Side-chain swaps in a minibinder against an LprI-like protein

The target is a protein from Pseudomonadota that contains a lysozyme inhibitor LprI-like N-terminal domain. The site on it combines helical surface with loops whose backbone is open to hydrogen bonding.

Target sequence, possibly one domain of the protein: MAMKLIFGLMFFTCSLCYAESSLLDVCSPEVVDSQGVYECSKKKSKEADLELNNAYRELNDKVSVDYKADPLLGDELKSHIKKSQRAWIVLRDENCAIESFVTPSGTQAFETSMNYCIARESILRVRYLRGLKF

Starting binder, a helical minibinder of 67 residues: QFSEKEQELIANVQIYNAMVQEFEKAEKKMKEKGASEKEIQKTREKQEKRLELQLKKVEEALEEVLQ

In silico complex, binder last:
Amino acid sequence: MAMKLIFGLMFFTCSLCYAESSLLDVCSPEVVDSQGVYECSKKKSKEADLELNNAYRELNDKVSVDYKADPLLGDELKSHIKKSQRAWIVLRDENCAIESFVTPSGTQAFETSMNYCIARESILRVRYLRGLKF
Amino acid sequence: QFSEKEQELIANVQIYNAMVQEFEKAEKKMKEKGASEKEIQKTREKQEKRLELQLKKVEEALEEVLQ
């Protein structure tokens, strides 16, 4: 079972190399060294954080527009949004630590695993924030 | 372009390979510091258990891709 999985993954990565021949980036499957993998995970986490900040700002701006006639109520809603976001960031970070526990702490492998998890979860949160209706 | 399931599989394979590299470095350092064969074997057993857990995550991610 492990031999067949490793063999299949090797062929899969070769096909991925061909698929990305026209546009190279730090996240190419051809990058197999631990430093390059770490740099890719860091880039993905940074991009997801930027998108999350954009979604949070967009949501606050939408509240300001939609609650223009009752700004005190809008401020109350923004307070819930802020507290929700702060609580969610703490939850995200702890859940990603759970997922990454298999990796040895204090290593680049741990940081790589954390970054991939943070990126995935942050994009899911972006979809949630952008889908809110008031 | 890779699907979200394919991206998850790739990430888990890359994490597995990074763990192997970390463990090879750690064992080399233990040998350089004069660790006994017994200490090295005990550490290897812990490392192998961690690799087994990560391999299961790879296998689960592969199953998601193949569905």

At the outset, the binder's first helix lies across target residues including Ser34, Val37, Ala109, Ser113 and Tyr116, while its second helix meets the target from Glu99 to Thr103. All structures and changes in binding described here come from computation, and none from laboratory measurement. Each design makes one or two swaps in the parent sequence, meaning the best binder so far.

The first design has glutamine in place of Glu4 and serine in place of Ile15, both in the first helix. Glu4 forms a salt bridge with target Arg127, and Ile15 rests against target Ser113. Once these swaps are introduced, the predicted interaction weakens sharply, and the parent sequence stays. No reliable bound arrangement emerges. Losing either a charge pair or hydrophobic bulk could be responsible.

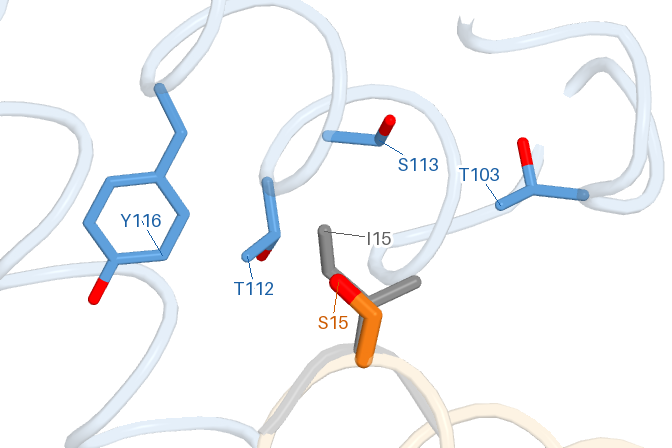
Serine in place of Ile15, overlaid on the parent's pose, with the old side chain gray, the new one orange, and target Thr103, Thr112, Ser113 and Tyr116 blue. Each close-up shows one of several predicted models, with close polar atoms joined by dashes; the text counts only contacts that most of the models share.

Next come methionine in place of Leu9 and glutamine in place of Arg50. Leu9, in the first helix, has no lasting target contact, while Arg50, in the second, hydrogen-bonds to the backbone of target Phe101, Val102 and Thr103. The pair, when placed in the parent sequence, shifts predicted binding unfavorably and is dropped. The binder's position becomes uncertain. Glutamine probably lacks the reach and the several hydrogen-bond donors that suit arginine to this loop, although that swap is not tested alone.

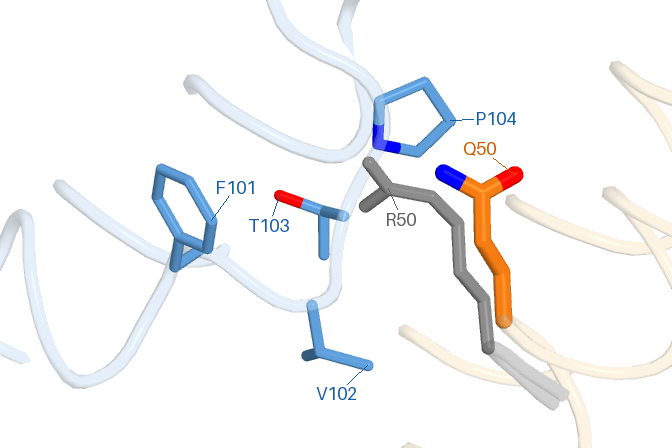
Glutamine in place of Arg50, with target Phe101, Val102, Thr103 and Pro104.

Consider threonine in place of Ser3 and serine in place of Ala18. Ser3, in the opening loop, makes no steady contact, and Ala18, in the first helix, sits against target Ala109. These small additions to the binder weaken predicted binding and are set aside. No dependable complex is available to inspect, but a hydroxyl at position 18 may be costly to bury against a methyl group.

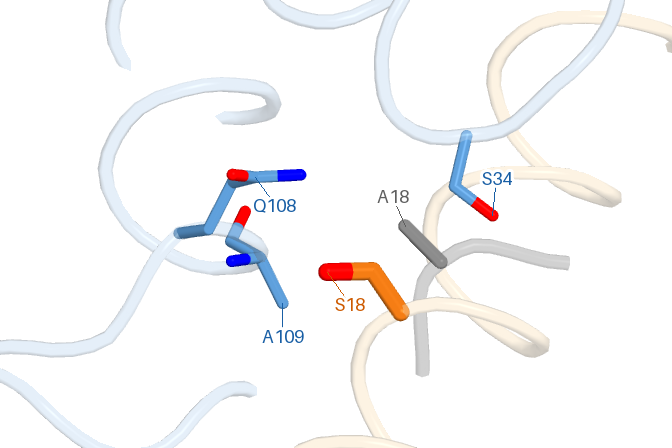
Serine in place of Ala18, with target Ser34, Gln108 and Ala109.

Another design has isoleucine in place of Glu22, a first-helix residue that touches target Thr107 and hydrogen-bonds to the backbone of target Gln108. The swap seems to diminish predicted affinity and is not kept. Isoleucine meets target Pro104 and Thr107, but the binder shifts, gaining contacts with target Val32 and Lys44 and losing salt bridges to Arg120 and Arg127. A likely reason for the decline is that a hydrocarbon side chain cannot accept the backbone's hydrogen bond.

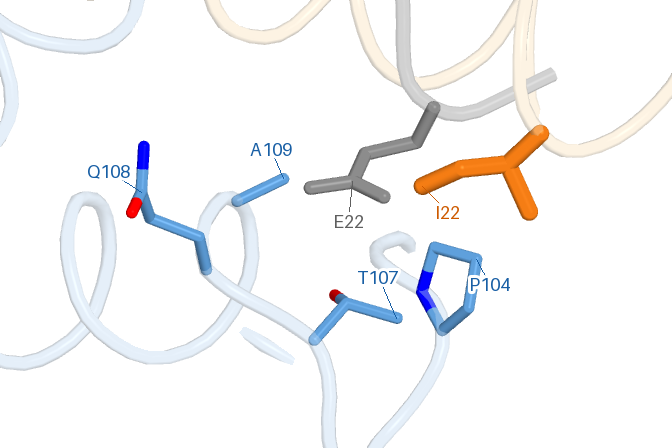
Isoleucine in place of Glu22, with target Pro104, Thr107, Gln108 and Ala109.

One helical turn away, take asparagine in place of Met19, which lies against target Val102 and Thr103. Once asparagine is introduced, the modelled interaction weakens greatly, so methionine stays. The variant cannot be placed on the target with confidence. A short, polar amide is presumably a poor substitute for a long, flexible, nonpolar chain covering this loop.

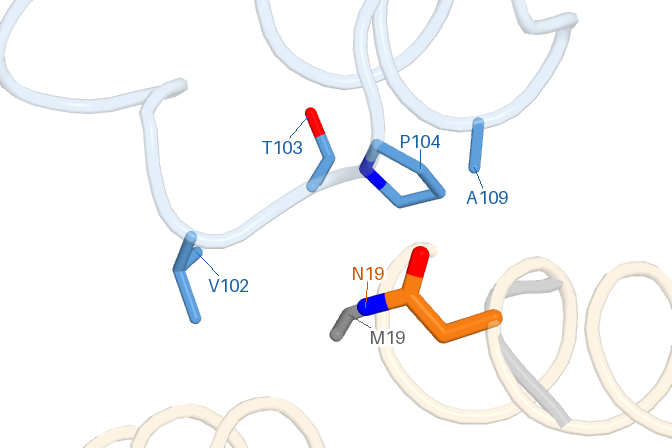
Asparagine in place of Met19, overlaid on the parent's pose, with target Val102, Thr103, Pro104 and Ala109.

Now take methionine in place of Ile15, the neighbor of target Ser113. In the parent sequence, this swap shifts computed binding unfavorably and is discarded. Methionine reaches target Ala109, Thr112, Ser113 and Tyr116, yet the binder moves, and its Met19 and Gln54 lose touch with target Val102. The compact isoleucine may seat the helix better. A side chain that touches more residues does not necessarily improve the whole interface.

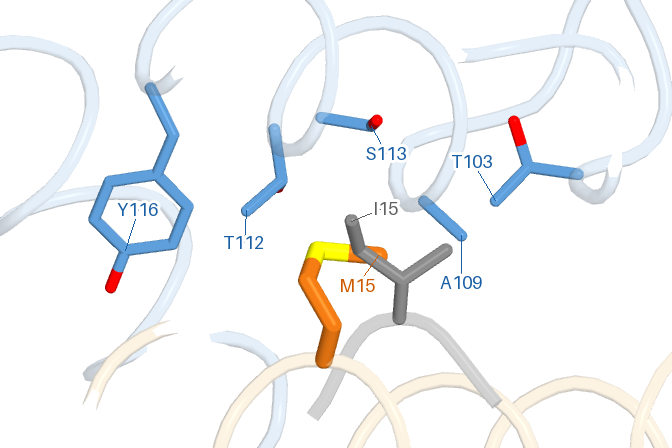
Methionine in place of Ile15, with target Thr103, Ala109, Thr112, Ser113 and Tyr116.

The following design has glycine in place of Gln1 and threonine in place of Ser3, two loop residues without stable target contacts. These changes at the binder's N-terminus strengthen predicted binding, and the design becomes the parent sequence. Neither new residue engages the target steadily, so local contacts do not explain the gain, although the binder shifts and brings its Ile10 against target Pro29. The tolerance of Thr3 here suggests that serine at position 18 caused the earlier setback.

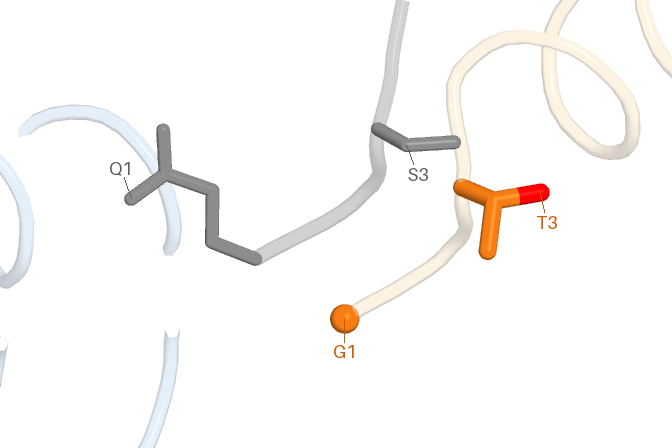
Glycine in place of Gln1 and threonine in place of Ser3, with no target residue near enough to draw.

Next are valine in place of Phe2, which leans on target Pro29 from the opening loop, and arginine in place of Gln54, which meets target Val102 from the second helix. Together they seem to diminish predicted affinity, and neither is retained. Val2 only grazes target Leu24. Arg54 hydrogen-bonds to target Thr103, while binder Arg50 loses its bond to that residue's backbone and binder Met19 leaves target Val102. Lost aromatic packing and competition between the arginines are both plausible causes.

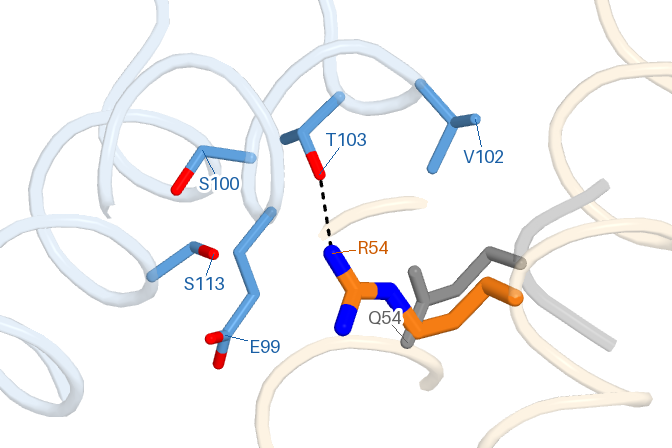
Arginine in place of Gln54, with target Glu99, Ser100, Val102, Thr103 and Ser113.

Consider asparagine in place of Gln7, a first-helix residue with no persistent partner on the target. Once the shorter amide is introduced, the predicted interaction weakens, and the parent sequence stands. Asparagine finds no persistent partner either, so the contacts leave this result unexplained.

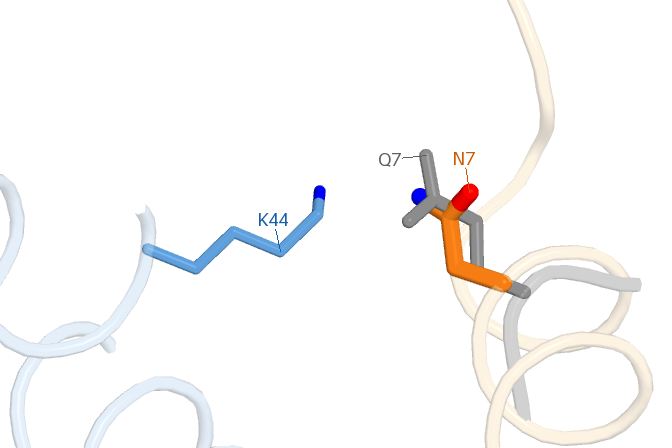
Asparagine in place of Gln7, with target Lys44.

Another design combines histidine in place of Ile10 with asparagine in place of Glu22. Ile10, in the first helix, contacts target Pro29, and Glu22 engages target Thr107 and the Gln108 backbone. Placed in the parent sequence, the pair shifts modelled binding very unfavorably and is dropped. No trustworthy binding position is found. Histidine may be too polar for the proline ring, or asparagine too short to reach the backbone, or both.

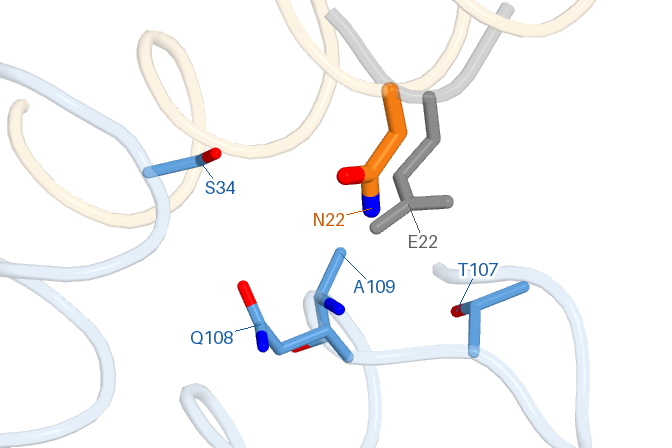
Asparagine in place of Glu22, with target Ser34, Thr107, Gln108 and Ala109.

Now take aspartate in place of Glu27, in the first helix, and asparagine in place of Glu52, in the second. Neither glutamate holds a steady target contact. These shorter side chains leave predicted binding about as it is, and the parent sequence is unchanged. The new residues also stay out of the interface. The salt bridge from binder Glu4 to target Arg127 disappears, which suggests that it contributes little and that losing Ile15 was the greater cost in the first design.

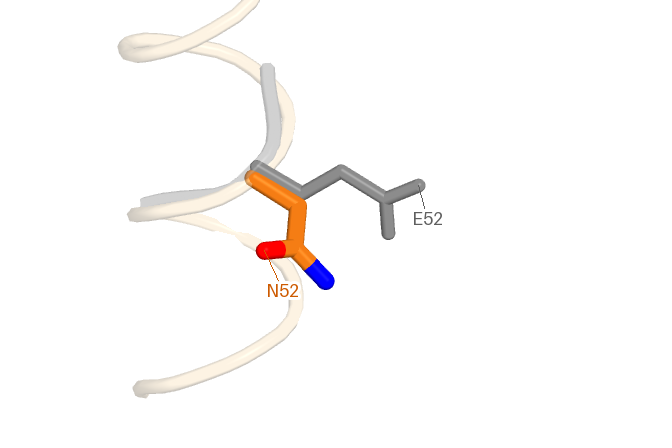
Asparagine in place of Glu52, with no target residue near enough to draw.

The next design has leucine in place of Gly1 and leucine in place of Gln21. Gly1 has no regular partner, whereas Gln21, in the first helix, lies against target Asp33 and Ser34 and hydrogen-bonds to the Ser34 side chain and the backbone of Val32 and Ser34. The two leucines seem to diminish predicted affinity severely and are discarded. The bound geometry is no longer well defined. Losing the hydrogen bonds of Gln21 is the likelier cause, though the swaps are not separated.

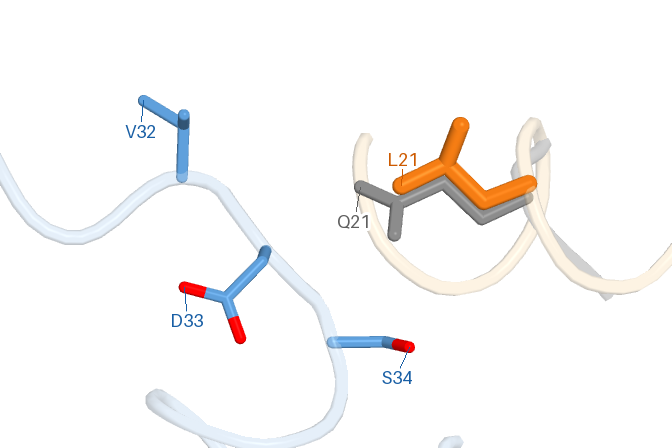
Leucine in place of Gln21, overlaid on the parent's pose, with target Val32, Asp33 and Ser34.

On the second helix, consider tryptophan in place of Gln54, which touches target Val102. Once tryptophan is introduced, the predicted interaction strengthens, and the swap joins the parent sequence. Trp54 covers target Val102 and Thr103, and its broad ring probably suits these partly nonpolar neighbors better than an amide does. The first helix adjusts too: binder Ile15 gains target Thr112, Ala18 gains target Ser34, and Glu22 bonds to the target's Ala109 backbone. In exchange, binder Met19 leaves target Val102, Glu22 leaves target Thr107, and Gln21 loses its bond to the target's Ser34 side chain.

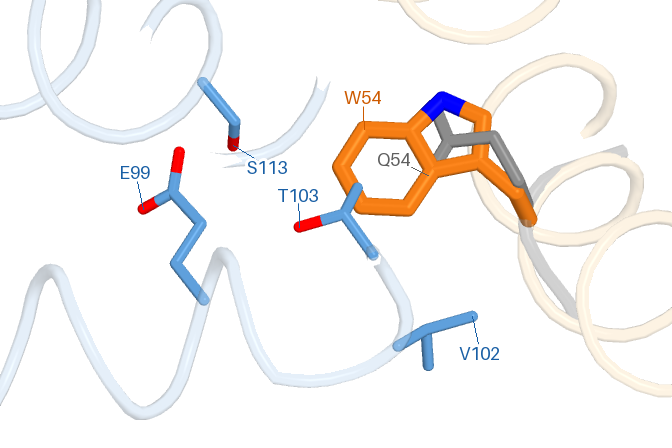
Tryptophan in place of Gln54, with target Glu99, Val102, Thr103 and Ser113.

Next come asparagine in place of Gln7 and threonine in place of Val13, both in the first helix. In the current parent, Gln7 touches target Leu24 and Val26 and bonds to the Leu24 backbone, while Val13 has no steady contact. The pair shifts computed binding favorably, and both swaps are carried forward. The binder resettles, with Asn7 against target Asp25 and Val26, hydrogen-bonded to the former's side chain and the latter's backbone. The backbone of binder Phe2 also bonds to target Asp25, and Thr13 remains unengaged. Asparagine at position 7 fared worse earlier, so its value may depend on this target segment being within reach, though Thr13 could contribute indirectly.

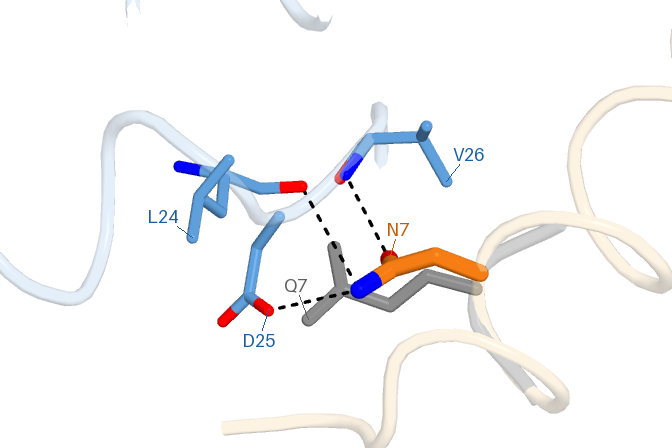
Asparagine in place of Gln7, with target Leu24, Asp25 and Val26.

Another design has valine in place of Ile10 and leucine in place of Glu22. Ile10 rests on target Val26 and Pro29, while Glu22 lies against target Gln108 and Ala109 and bonds to their backbone. These aliphatic swaps greatly weaken predicted binding and are not kept. Val10 retains both partners, but Leu22 touches only target Thr107, and binder Ile15 loses target Thr112. The missing backbone bonds are the probable cause, in line with the other swaps at position 22.

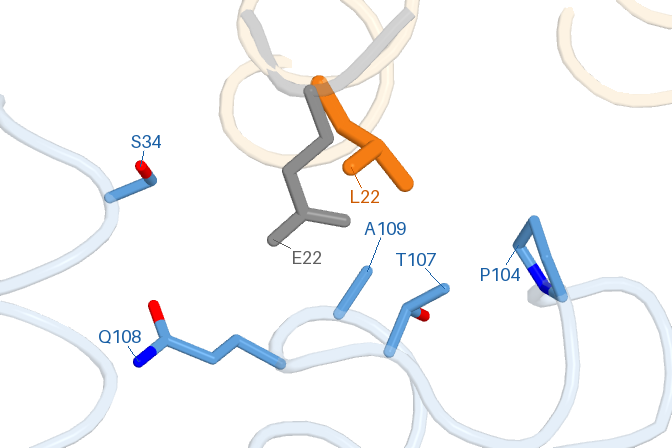
Leucine in place of Glu22, with target Ser34, Pro104, Thr107, Gln108 and Ala109.

Now take alanine in place of Gly1, which just brushes target Asp25, and histidine in place of Ala18, which sits against target Ser34 and Ala109. The combination seems to diminish predicted affinity sharply, and the parent sequence stays. Ala1 skims target Glu20, and His18 contacts target Ser34, Gln108 and Ala109. Binder Gln21 regains its bond to target Ser34, but Phe2 and Asn7 lose their hold on target Asp25. A ring in so tight a space may strain the fit, although the change at the N-terminus could also disturb those bonds.

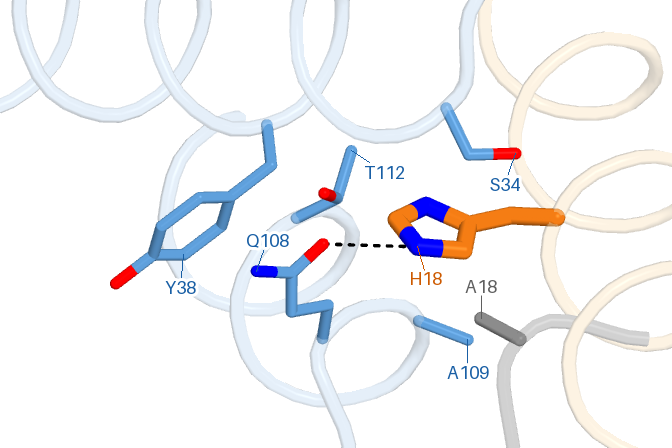
Histidine in place of Ala18, with target Ser34, Tyr38, Gln108, Ala109 and Thr112.

The best design overall has glycine in place of Gln1, threonine in place of Ser3, asparagine in place of Gln7, threonine in place of Val13 and tryptophan in place of Gln54. Its interface is modelled with confidence, and its predicted binding is far better than that of the starting binder.

Final sequence: GFTEKENELIANTQIYNAMVQEFEKAEKKMKEKGASEKEIQKTREKQEKRLELWLKKVEEALEEVLQ

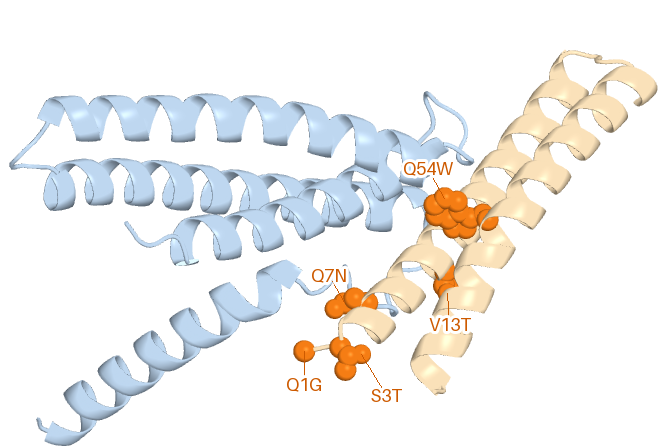
The whole final complex, with the target pale blue, the binder pale orange, and side chains that differ from the start as orange spheres.

Against this target, the predictions favor polar side chains that reach exposed backbone: binder Gln14 for target Cys27 and Ser28, Gln21 for target Val32 and Ser34, Glu22 for target Gln108 and Ala109, Arg50 for target Val102, and Lys57 for target Glu99. Gln14 and Lys57 are never varied, so their importance is inferred from contacts alone. Binder Asn7 adds bonds to target Asp25 and Val26, but is favored only in the design that also carries Thr13 and Trp54.

They also favor nonpolar side chains sized to their surroundings. Binder Met19, Phe23, Leu53 and Trp54 cover the target loop from Val102 to Pro104, and Phe2 and Ile10 cover target Pro29. Isoleucine suits binder position 15, and a small alanine suits position 18. Allowing for the ambiguity of paired swaps, the predictions argue against hydrocarbon side chains at binder positions 21 and 22, shorter ones at 22 and 50, small polar ones at 15 and 19, and added bulk or polarity at 18.